Stepwise mutation of an antibody Fv against a DUF7508 domain-containing protein

The target was a DUF7508 domain-containing protein from Candidatus Bathyarchaeota archaeon, and the sequence used may be a single domain of it. The binder was an antibody Fv, a paired VH and VL. All structures and binding outcomes described here were computed; none was measured in the laboratory.

Target sequence: MVLVIKTLKTYTKEIVGKETNNFGCYELLATTVNVHYIGEGKVRDQLLSHFNGGNAPCPGTKFYRVEYTGSKEKAVQKQNALLKAYEKKYGRLPKYNQKKHA

Starting binder: VH: QVQLVQSGAEVKKPGSSVKVSCRASGGSFRDYVISWVRQAPGQGLEWMGGIFPNVGDTHYAQKFQGRVTITADASTSTAYMELSSLRSEDTAVYYCARGSQSYSTLLGDDPFVLTYWGQGTLVTVSS VL: AIRMTQSPSSVSASVGDRVTITCRASQSIKKYLAWYQQKPGKAPKLLIYSASTLQSGVPSRFSGSGSGTDFTLTISSLQPEDFATYYCQQYFELPLTFGPGTKVDIK

Predicted starting complex, target first:
């Protein structure tokens, strides 16, 4: 499996606002060692949606990292690979990747 | 070729502080966790904490919380560990250590497998 | 924090003997276990990671096994240069924790 080396960034509206809005896969982290959401899509839109007051808030997020994939299909494939690796290690999905019952 | 070179031995009085340096060479500094591990004479290994240099985030073992500060200076590829309020039981060899894998992905999690070690710095705390 | 224990605390053995060291974690750490060798006056040296993967340059007489909570380091034929203390370490979660060590003395 190919390791993706991407720089962690502080999760603030200022820093996120500098991202492009191209397709990619991303991780939201509560600490530098605790990934609590793995997502994909148009990166800037998706990252902004996870702040408090956004469409899909992920409270407690302090850091993020991104891989731009060039297409939605590659972003979904990368997201699935990361979720599988996480589940192999922890036996569960990340905190915010678990669906709530309505 | 990764090398970690630490500052020299120190003799300190109780109640003082010590700051040990760890200069890394042979690779990117910012993408690797630098851990600090100590070993009292005749005793085992004890992880004190580590730093993620790119973002400056730190993690400490609870035993050292409040007394240890770990910092990094990317411009000089150097990590630092400062231990305050020194006691005689803080007499130990202090090591810095680094993994062979960067911390930028979940896959492999080997950033905390300690592949490269500094030579160690003896800190002696005596009255 | 995940507590690590090791057994035995020390062992004396002859050149050529098979030496087995065990390590136990207080909760499952899957395969996120490393083994280190330390000789007097030297920094520790990584032997094994992921429970059973040999680090580059480590002699094949060293092997590791186990997963979950119970792990074993085996030296299949002890050599004079294997006199050292051996530590296990979990890296499943922070804080990183080491076992107390096993001292191997050559008779």
């Amino acid at each position: 499996m190919v390791l993706v080396i991407k720089t962690l960034k502080t999760y603030t509206k200022e820093i996120v606002g500098k991202e492009t809005n191209n397709f990619g896969c991303y991780e939201l982290l509560a600490t530098t060692v605790n990934v609590h959401y793995i997502g994909e899509g148009k990166v800037r839109d998706q990252l902004l949606s996870h702040f408090n007051g956004g469409n899909a808030p992920c409270p407690g997020t302090k850091f993020y990292r991104v891989e731009y994939t060039g297409s939605k299909e590659k972003a979904v494939q990368k997201q699935n690979a990361l979720l599988k690796a996480y589940e192999k290690k922890y036996g569960r999905l990340p905190k915010y990747n678990q669906k709530k019952h309505a | 070729q990764v090398q970690l070179v630490q500052s020299g031995a120190e003799v300190k009085k109780p109640g003082s502080s010590v700051k040990v340096s760890c200069r890394a060479s042979g690779g990117s500094f910012r993408d690797y966790v630098i851990s600090w591990v100590r070993q009292a004479p005749g005793q085992g290994l004890e992880w004190m904490g580590g730093i993620f240099p790119n973002v400056g985030d730190t993690h400490y073992a609870q035993k050292f919380q409040g007394r240890v500060t770990i910092t990094a200076d990317a411009s000089t590829s150097t990590a630092y560990m400062e231990l305050s309020s020194l006691r005689s039981e803080d007499t130990a060899v202090y090591y810095c250590a680094r993994g062979s894998q960067s911390y930028s992905t979940l896959l492999g999690d080997d950033p905390f497998v300690l592949t490269y070690w500094g030579q160690g710095t003896l800190v002696t705390v005596s009255s | 924090a995940i507590r690590m224990t090791q057994s035995p605390s020390s062992v004396s053995a002859s050149v050529g003997d098979r030496v087995t060291i065990t390590c136990r974690a207080s909760q499952s750490i899957k395969k996120y276990l490393a083994w280190y060798q330390q000789k007097p006056g030297k920094a520790p040296k990584l032997l094994i990671y992921s429970a059973s993967t040999l680090q580059s340059g480590v002699p094949s007489r060293f092997s590791g096994s186990g997963s979950g909570t119970d792990f074993t380091l085996t030296i299949s034929s002890l050599q004079p240069e294997d006199f050292a203390t051996y530590y296990c370490q979990q890296y499943f979660e922070l804080p990183l924790t080491f076992g107390p060590g096993t001292k191997v003395d050559i008779k």

Residues are numbered sequentially along each chain shown. The modelled site combined target strands (C25 to T31, V35, and F63 to E67), loops (K6 to T10, T32 and V33) and a helical stretch (K78 to Y90). It offered nonpolar surface at C25, V35, V66 and L82, an aromatic residue at Y86, and many basic side chains, among them K6, R65, K78 and K89, with the acids E27 and E67 between them. In the starting model, VH CDR-H2 lay over target L8, T32, V33 and F63, CDR-H3 reached toward the strands and helix, and VL touched mainly K89, Y90 and V33. Each step below was compared with the parent, meaning the best-scoring design up to that point.

Step 1. The mutation VH L107F, in CDR-H3, scored far above the starting design and became the parent. L107 had only grazed target A85. F107 lay against target A85, Y86, K89 and Y90, and its backbone hydrogen-bonded to E27. Nearby, VH S104 gained contact with target T7 and a hydrogen bond to the backbone of L8, while the VH T105 backbone bonded to R65. The larger aromatic side chain probably covered more of the helix than leucine could.

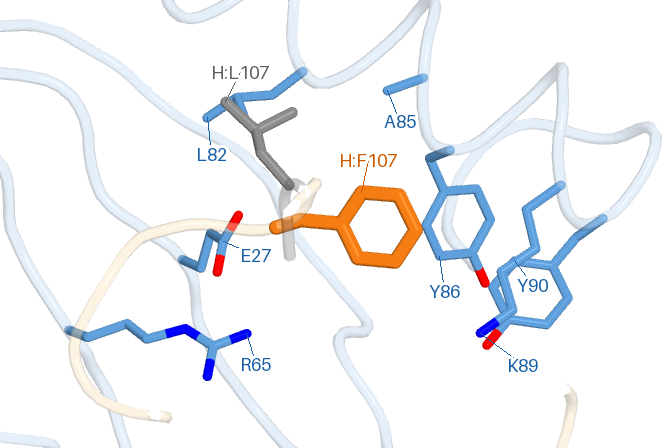
Close-up of VH L107F, with the old side chain in gray, the new one in orange and target residues, including E27, A85, Y86, K89 and Y90, in blue. Only one of the repeated predictions is pictured each time, with dashes for its possible hydrogen bonds; the text goes by what most predictions agree on, which may be fewer bonds.

Step 2. VH S104Y (CDR-H3) was combined with VL F92R (CDR-L3), and the pair scored far below the parent, which was retained. In the parent, VH S104 touched target T7 and bonded to the backbone of L8, while VL F92 lay on K89 and Y90 and its backbone bonded to K89. The double mutant gave no well-defined complex. Placing an arginine beside target K89 may have introduced charge repulsion, but the two mutations were not separated.

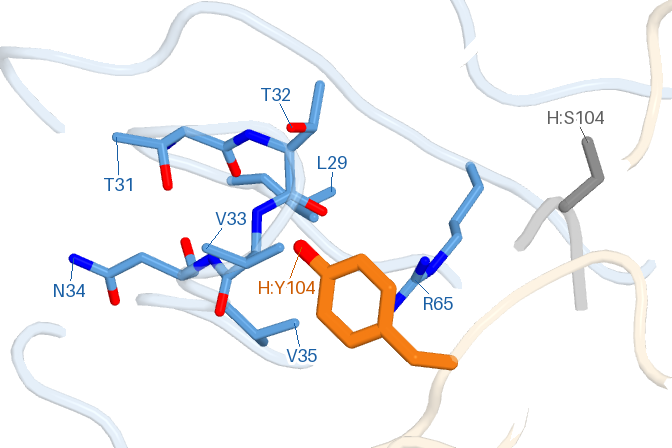
Close-up of VH S104Y, with target residues including T31, T32, V33 and R65.

Step 3. VH S104L was tested with VL Y32F (CDR-L1). The modelled interface deteriorated severely, and the parent stood. VH S104 had supplied the contact with target T7 and the bond to the L8 backbone; VL Y32 had rested on target K89. Neither new side chain could be placed reliably. Leucine cannot form the side-chain hydrogen bond that serine made, a plausible part of the loss, although the contribution of Y32F remains unknown.

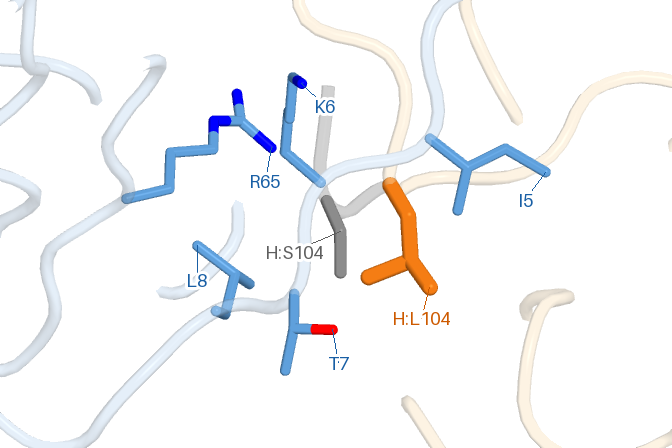
Close-up of VH S104L, with target residues I5, K6, T7, L8 and R65.

Step 4. Two CDR-H3 mutations, VH S104T/F107L, together scored far below the parent and were not kept. The parent's F107 covered target A85, Y86, K89 and Y90, and its S104 engaged T7 and L8. No dependable arrangement was predicted for the variant. F107L restored the leucine of the starting design, which did have a defined modelled interface, so the additional S104T may have contributed to the loss of the pose. The contacts do not show how.

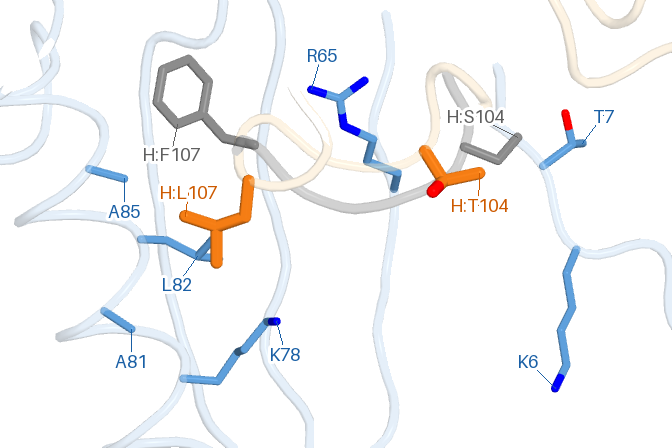
Close-up of VH S104T/F107L, with target residues including K6, T7, R65, L82 and A85.

Step 5. VH D57E (CDR-H2) and VL K30D (CDR-L1) were introduced together, and the result again fell far below the parent, which was unchanged. VH D57 had hydrogen-bonded to target T32 and touched F63, whereas VL K30 lay only at the margin of K88 and K89. The binding pose was lost in the prediction. D57E preserves the negative charge, and K30D would place an acid near two lysines, so simple charge arguments do not explain the outcome.

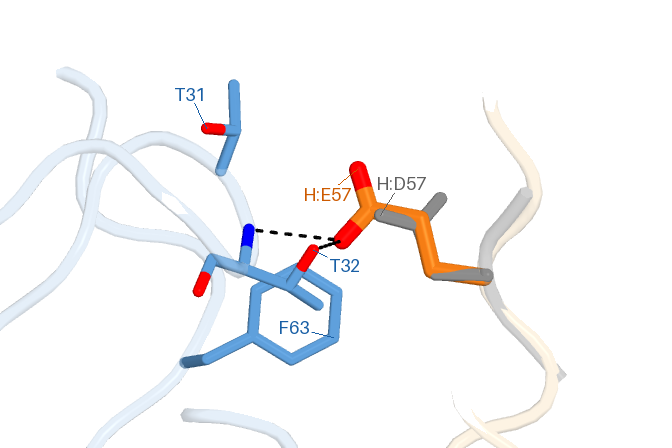
Close-up of VH D57E, with target residues T31, T32 and F63.

Step 6. The CDR-H3 pair VH T105S/F107W scored below the parent and was set aside. W107 left the surface formed by target A85, Y86, K89 and Y90, settled against E67 and K78 instead, and lost the backbone bond to E27. S105 only brushed E27 and R65, without the backbone bond T105 had made to R65. VH N54 also lost a hydrogen bond to T7, and VH L106 lost contact with R65 and E67. The displacement of the aromatic side chain from the helix probably mattered, but the mutations were not tested apart.

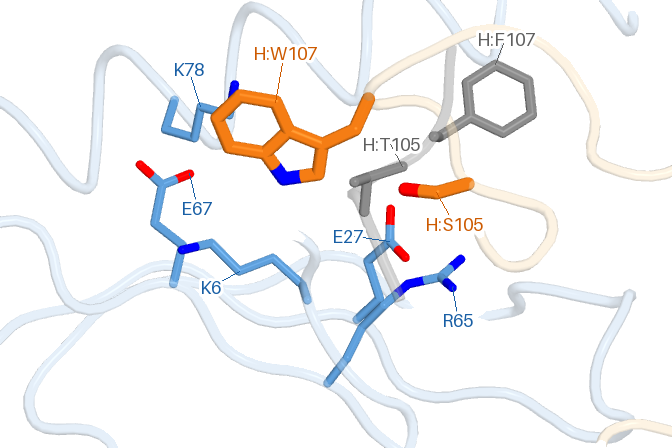
Close-up of VH T105S/F107W, with target residues K6, E27, R65, E67 and K78.

Step 7. VH P111Y, in the later part of CDR-H3, scored about level with the parent and was not carried forward. P111 had made no lasting contact with the target. Y111 formed a hydrogen bond to target R65, an interaction proline's side chain cannot offer. That extra bond brought no discernible predicted gain in this background.

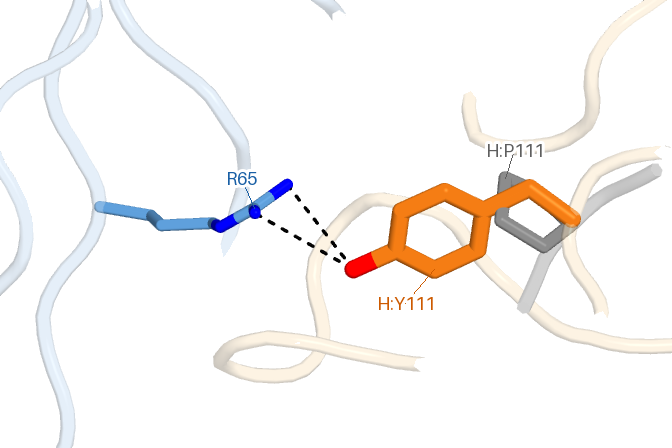
Close-up of VH P111Y, with target residue R65.

Step 8. With VH D31L, in CDR-H1, the modelled interface deteriorated, and the parent remained in place. D31 had hydrogen-bonded to target T7; L31 made nonpolar contact with I5 and T7 instead. The change was also felt in CDR-H3, where S104 lost its contact with T7 and its bond to the L8 backbone, and T105 lost its backbone bond to R65. Leucine's inability to replace the polar interaction at T7 is a likely reason.

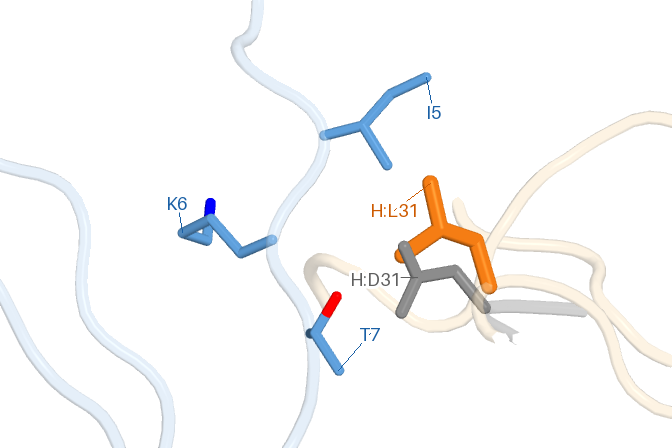
Close-up of VH D31L, with target residues I5, K6 and T7.

Step 9. VH Y103Q/L106S, both in CDR-H3, scored below the parent and were dropped. Y103 had touched target L8 and bonded through its backbone to R65; Q103 merely approached K6. L106 had covered C25, E27, R65, V66, E67, K78 and L82, whereas S106 retained only a hydrogen bond to E27. VH F52 gained contact with L8, but N54 and S104 lost their interactions with T7, and S104 also lost its bond to the L8 backbone. A small, polar serine probably could not replace leucine's nonpolar coverage, though Y103Q may have contributed.

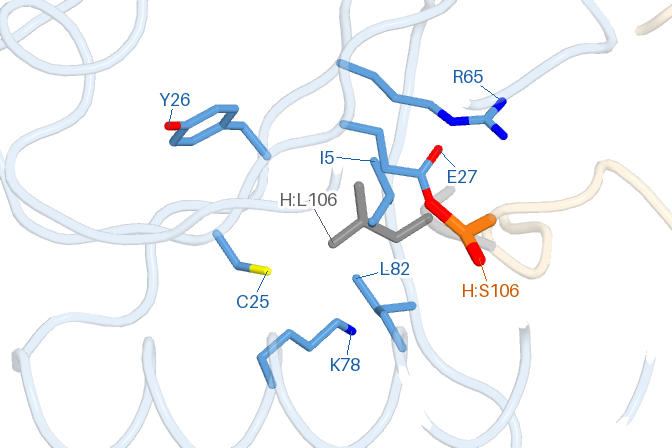
Close-up of VH L106S, with target residues including C25, E27, R65, K78 and L82.

Step 10. VH V55N, in CDR-H2, scored far below the parent and was rejected. V55 had made nonpolar contact with target L8 and F63. With asparagine there, the prediction no longer settled on a clear complex. Because this mutation was made alone, the loss can be assigned to it; a polar amide was probably a poor match for leucine and phenylalanine.

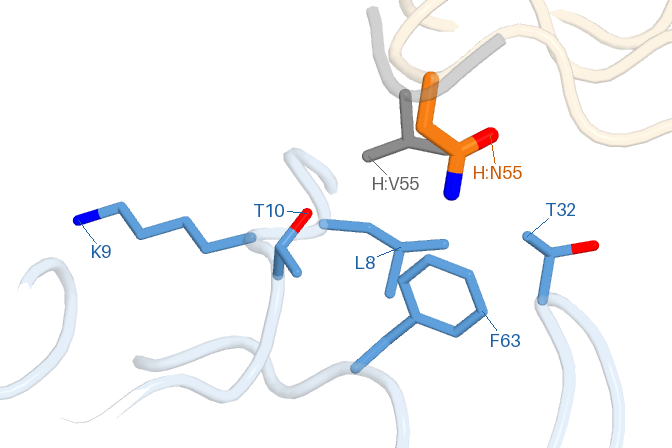
Close-up of VH V55N, with target residues L8, K9, T10, T32 and F63.

Step 11. VH S104H/L106F, both in CDR-H3, scored above the parent and became the new parent. H104 kept the contact with target T7 and the side-chain bond to the L8 backbone, and also touched L8 itself. F106 retained all of L106's contacts, from C25 to L82, and added Y26. A hydrogen bond from VH N54 to T7 was lost. The larger side chains probably extended coverage, but the benefit cannot be divided between them.

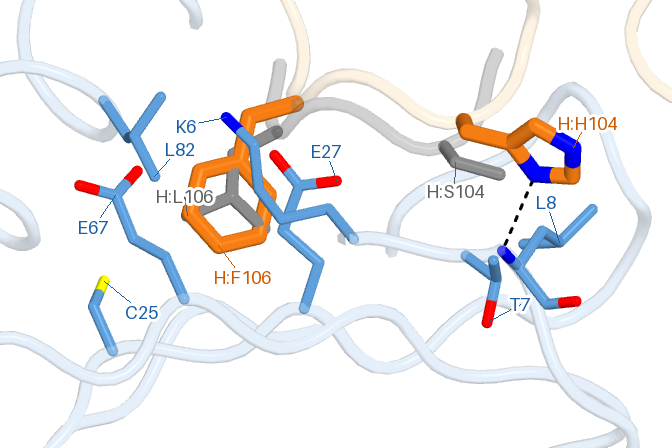
Close-up of VH S104H/L106F, with target residues including T7, L8, C25, E27 and L82.

Step 12. The single CDR-H3 mutation VH Y103R took the score far below the parent, which was kept. Y103 had rested on target L8 and bonded through its backbone to R65; R103 made no lasting contact. VH N54 gained contact with T7, but H104 lost both its contact with T7 and its bond to the L8 backbone, and T105 lost its backbone bond to R65. Loss of the aromatic side chain beside L8 is a reasonable inference for part of the decline.

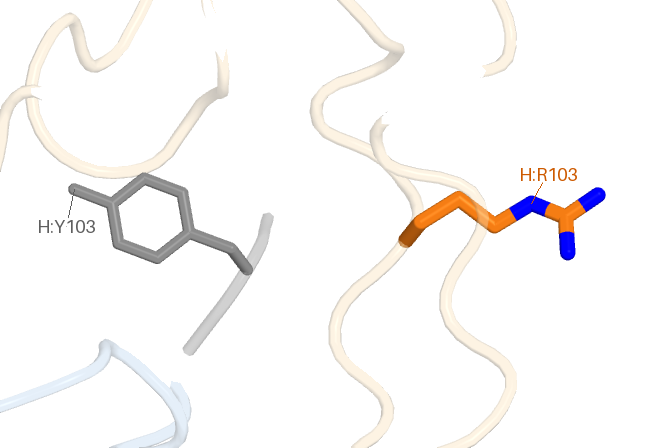
Close-up of VH Y103R, with no target residue near enough to be drawn.

Step 13. VH P111Y was tried again, now beside H104 and F106, and scored above the parent, which it replaced. Y111 itself came only marginally close to target T32, V33 and R65. Elsewhere in CDR-H3, H104 gained a backbone-to-backbone hydrogen bond with K6, and D109 formed a salt bridge with K89. The improvement may therefore have been largely indirect. The same mutation had been neutral in the earlier parent, so its predicted value depended on its surroundings.

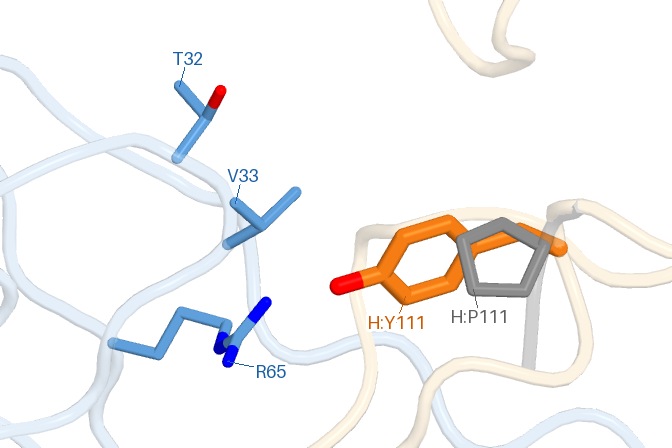
Close-up of VH P111Y in the later parent, with target residues T32, V33 and R65.

Step 14. VH D110N, in CDR-H3, left the score essentially unchanged and was not adopted. Neither D110 nor N110 made lasting contact with the target. Removing a negative charge here had no clear predicted effect, consistent with a side chain outside the interface.

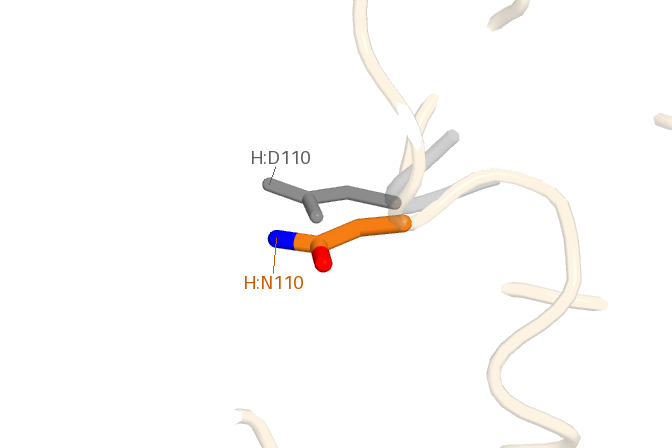
Close-up of VH D110N, with no target residue near enough to be drawn.

Step 15. VH T115A, near the end of CDR-H3, was likewise indistinguishable from the parent in score, and the parent was retained. Neither threonine nor alanine touched the target steadily, so trimming the side chain removed no modelled interaction.

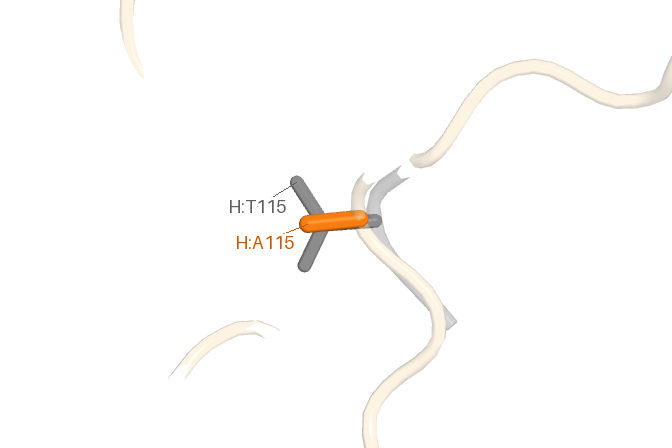
Close-up of VH T115A, with no target residue near enough to be drawn.

Step 16. VH F106R/F112Y, again in CDR-H3, scored far below the parent and was discarded. F106 had covered nine target residues, including K6, C25, V66, K78 and L82; R106 only skirted R65 and L82. Y112 kept F112's contact with V33. F107 gained contact with V35 but lost K89 and its backbone bond to E27, and T105 lost its backbone bond to R65. Arginine was probably unfavourable among K6, R65 and K78, although the pair was not separated.

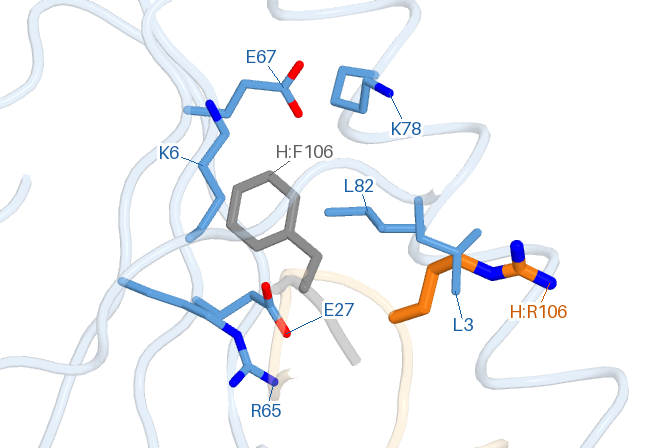
Close-up of VH F106R, with target residues including K6, E27, R65, K78 and L82.

Step 17. VH F106D/F107W scored below the parent, which stayed in place. D106 formed salt bridges with target K6 and K78 and touched L82, but lay near the like-charged E27 and E67. W107 kept every contact of F107, including the backbone bond to E27, and added contact with E27 and V35. VH V55 also gained K9. The new salt bridges probably did not compensate for the broad nonpolar coverage lost with F106.

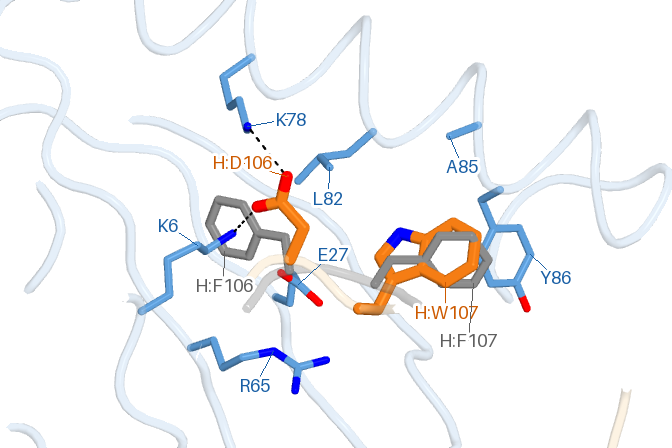
Close-up of VH F106D/F107W, with target residues including K6, E27, K78, A85 and Y86.

Step 18. The CDR-H2 pair VH N54Y/D57E scored above the parent and replaced it. N54's hydrogen bond to the L8 backbone disappeared, while Y54 lay against target T7. E57 kept D57's contacts with T32 and F63 and its bonds to T32, side chain and backbone, and added contact with T31. Longer side chains probably widened the contact while preserving the acid at position 57, but the two contributions cannot be told apart.

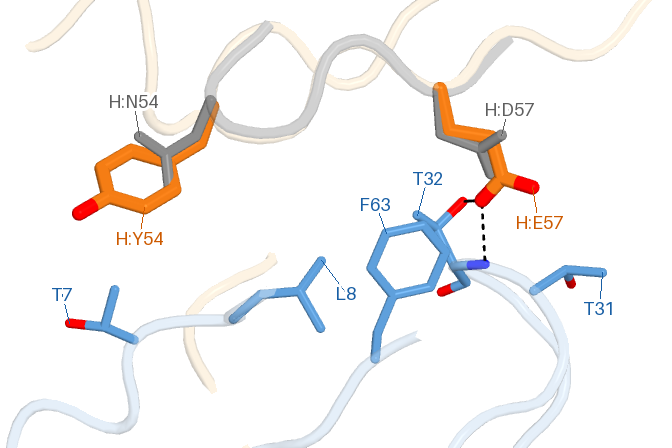
Close-up of VH N54Y/D57E, with target residues T7, L8, T31, T32 and F63.

The design from step 18 was the best overall, with a predicted score far above that of the starting binder. It carried VH N54Y, D57E, S104H, L106F, L107F and P111Y; VL was unchanged.

Final binder: VH: QVQLVQSGAEVKKPGSSVKVSCRASGGSFRDYVISWVRQAPGQGLEWMGGIFPYVGETHYAQKFQGRVTITADASTSTAYMELSSLRSEDTAVYYCARGSQSYHTFFGDDYFVLTYWGQGTLVTVSS VL: AIRMTQSPSSVSASVGDRVTITCRASQSIKKYLAWYQQKPGKAPKLLIYSASTLQSGVPSRFSGSGSGTDFTLTISSLQPEDFATYYCQQYFELPLTFGPGTKVDIK

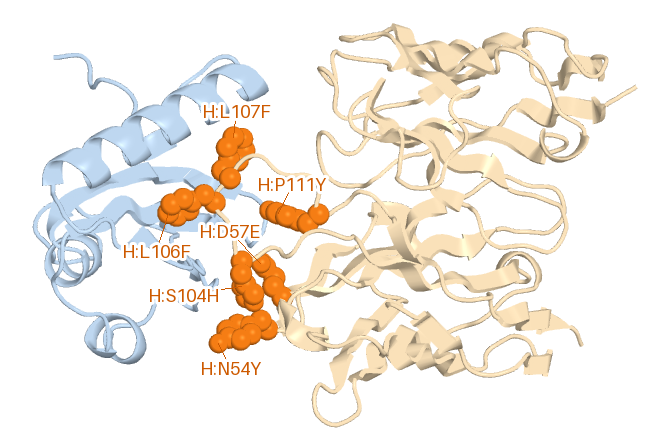
The whole final complex, with the target in pale blue, the binder in pale orange and the side chains that differ from the start as orange spheres.

The predictions favour a binder that addresses this target mainly through VH CDR-H3, supported by CDR-H2. Position 107 calls for an aromatic side chain against A85, Y86, K89 and Y90: phenylalanine gave a large gain on its own, while tryptophan held that surface in one pairing and left it in another. Position 106 appears to need a large nonpolar residue over C25, V66 and L82. Serine, arginine and aspartate all accompanied losses there, though always with a second mutation.

At position 104, the favoured side chain hydrogen-bonds to the L8 backbone while touching T7. Histidine did so in a successful pair; tyrosine, leucine and threonine appeared only in unsuccessful ones. Y103 is best kept aromatic beside L8, since arginine alone was strongly unfavourable. In CDR-H2, V55 should stay nonpolar against L8 and F63, and position 57 should carry an acid that can bond to T32; glutamate failed in one pair and succeeded in another, so its advantage over aspartate is uncertain. In CDR-H1, D31 is better left polar near T7.

Tyrosine at position 111 helped only in the later background, and positions 110 and 115 tolerated the single changes tried. VL contributed contacts with K89, Y90 and V33, but its mutations were tested only in losing pairs, so the predictions support caution there, not a firm rule. The main things to avoid are polar or charged replacements in the nonpolar contacts at 55 and 106, and added positive charge near the target's many lysines and arginines.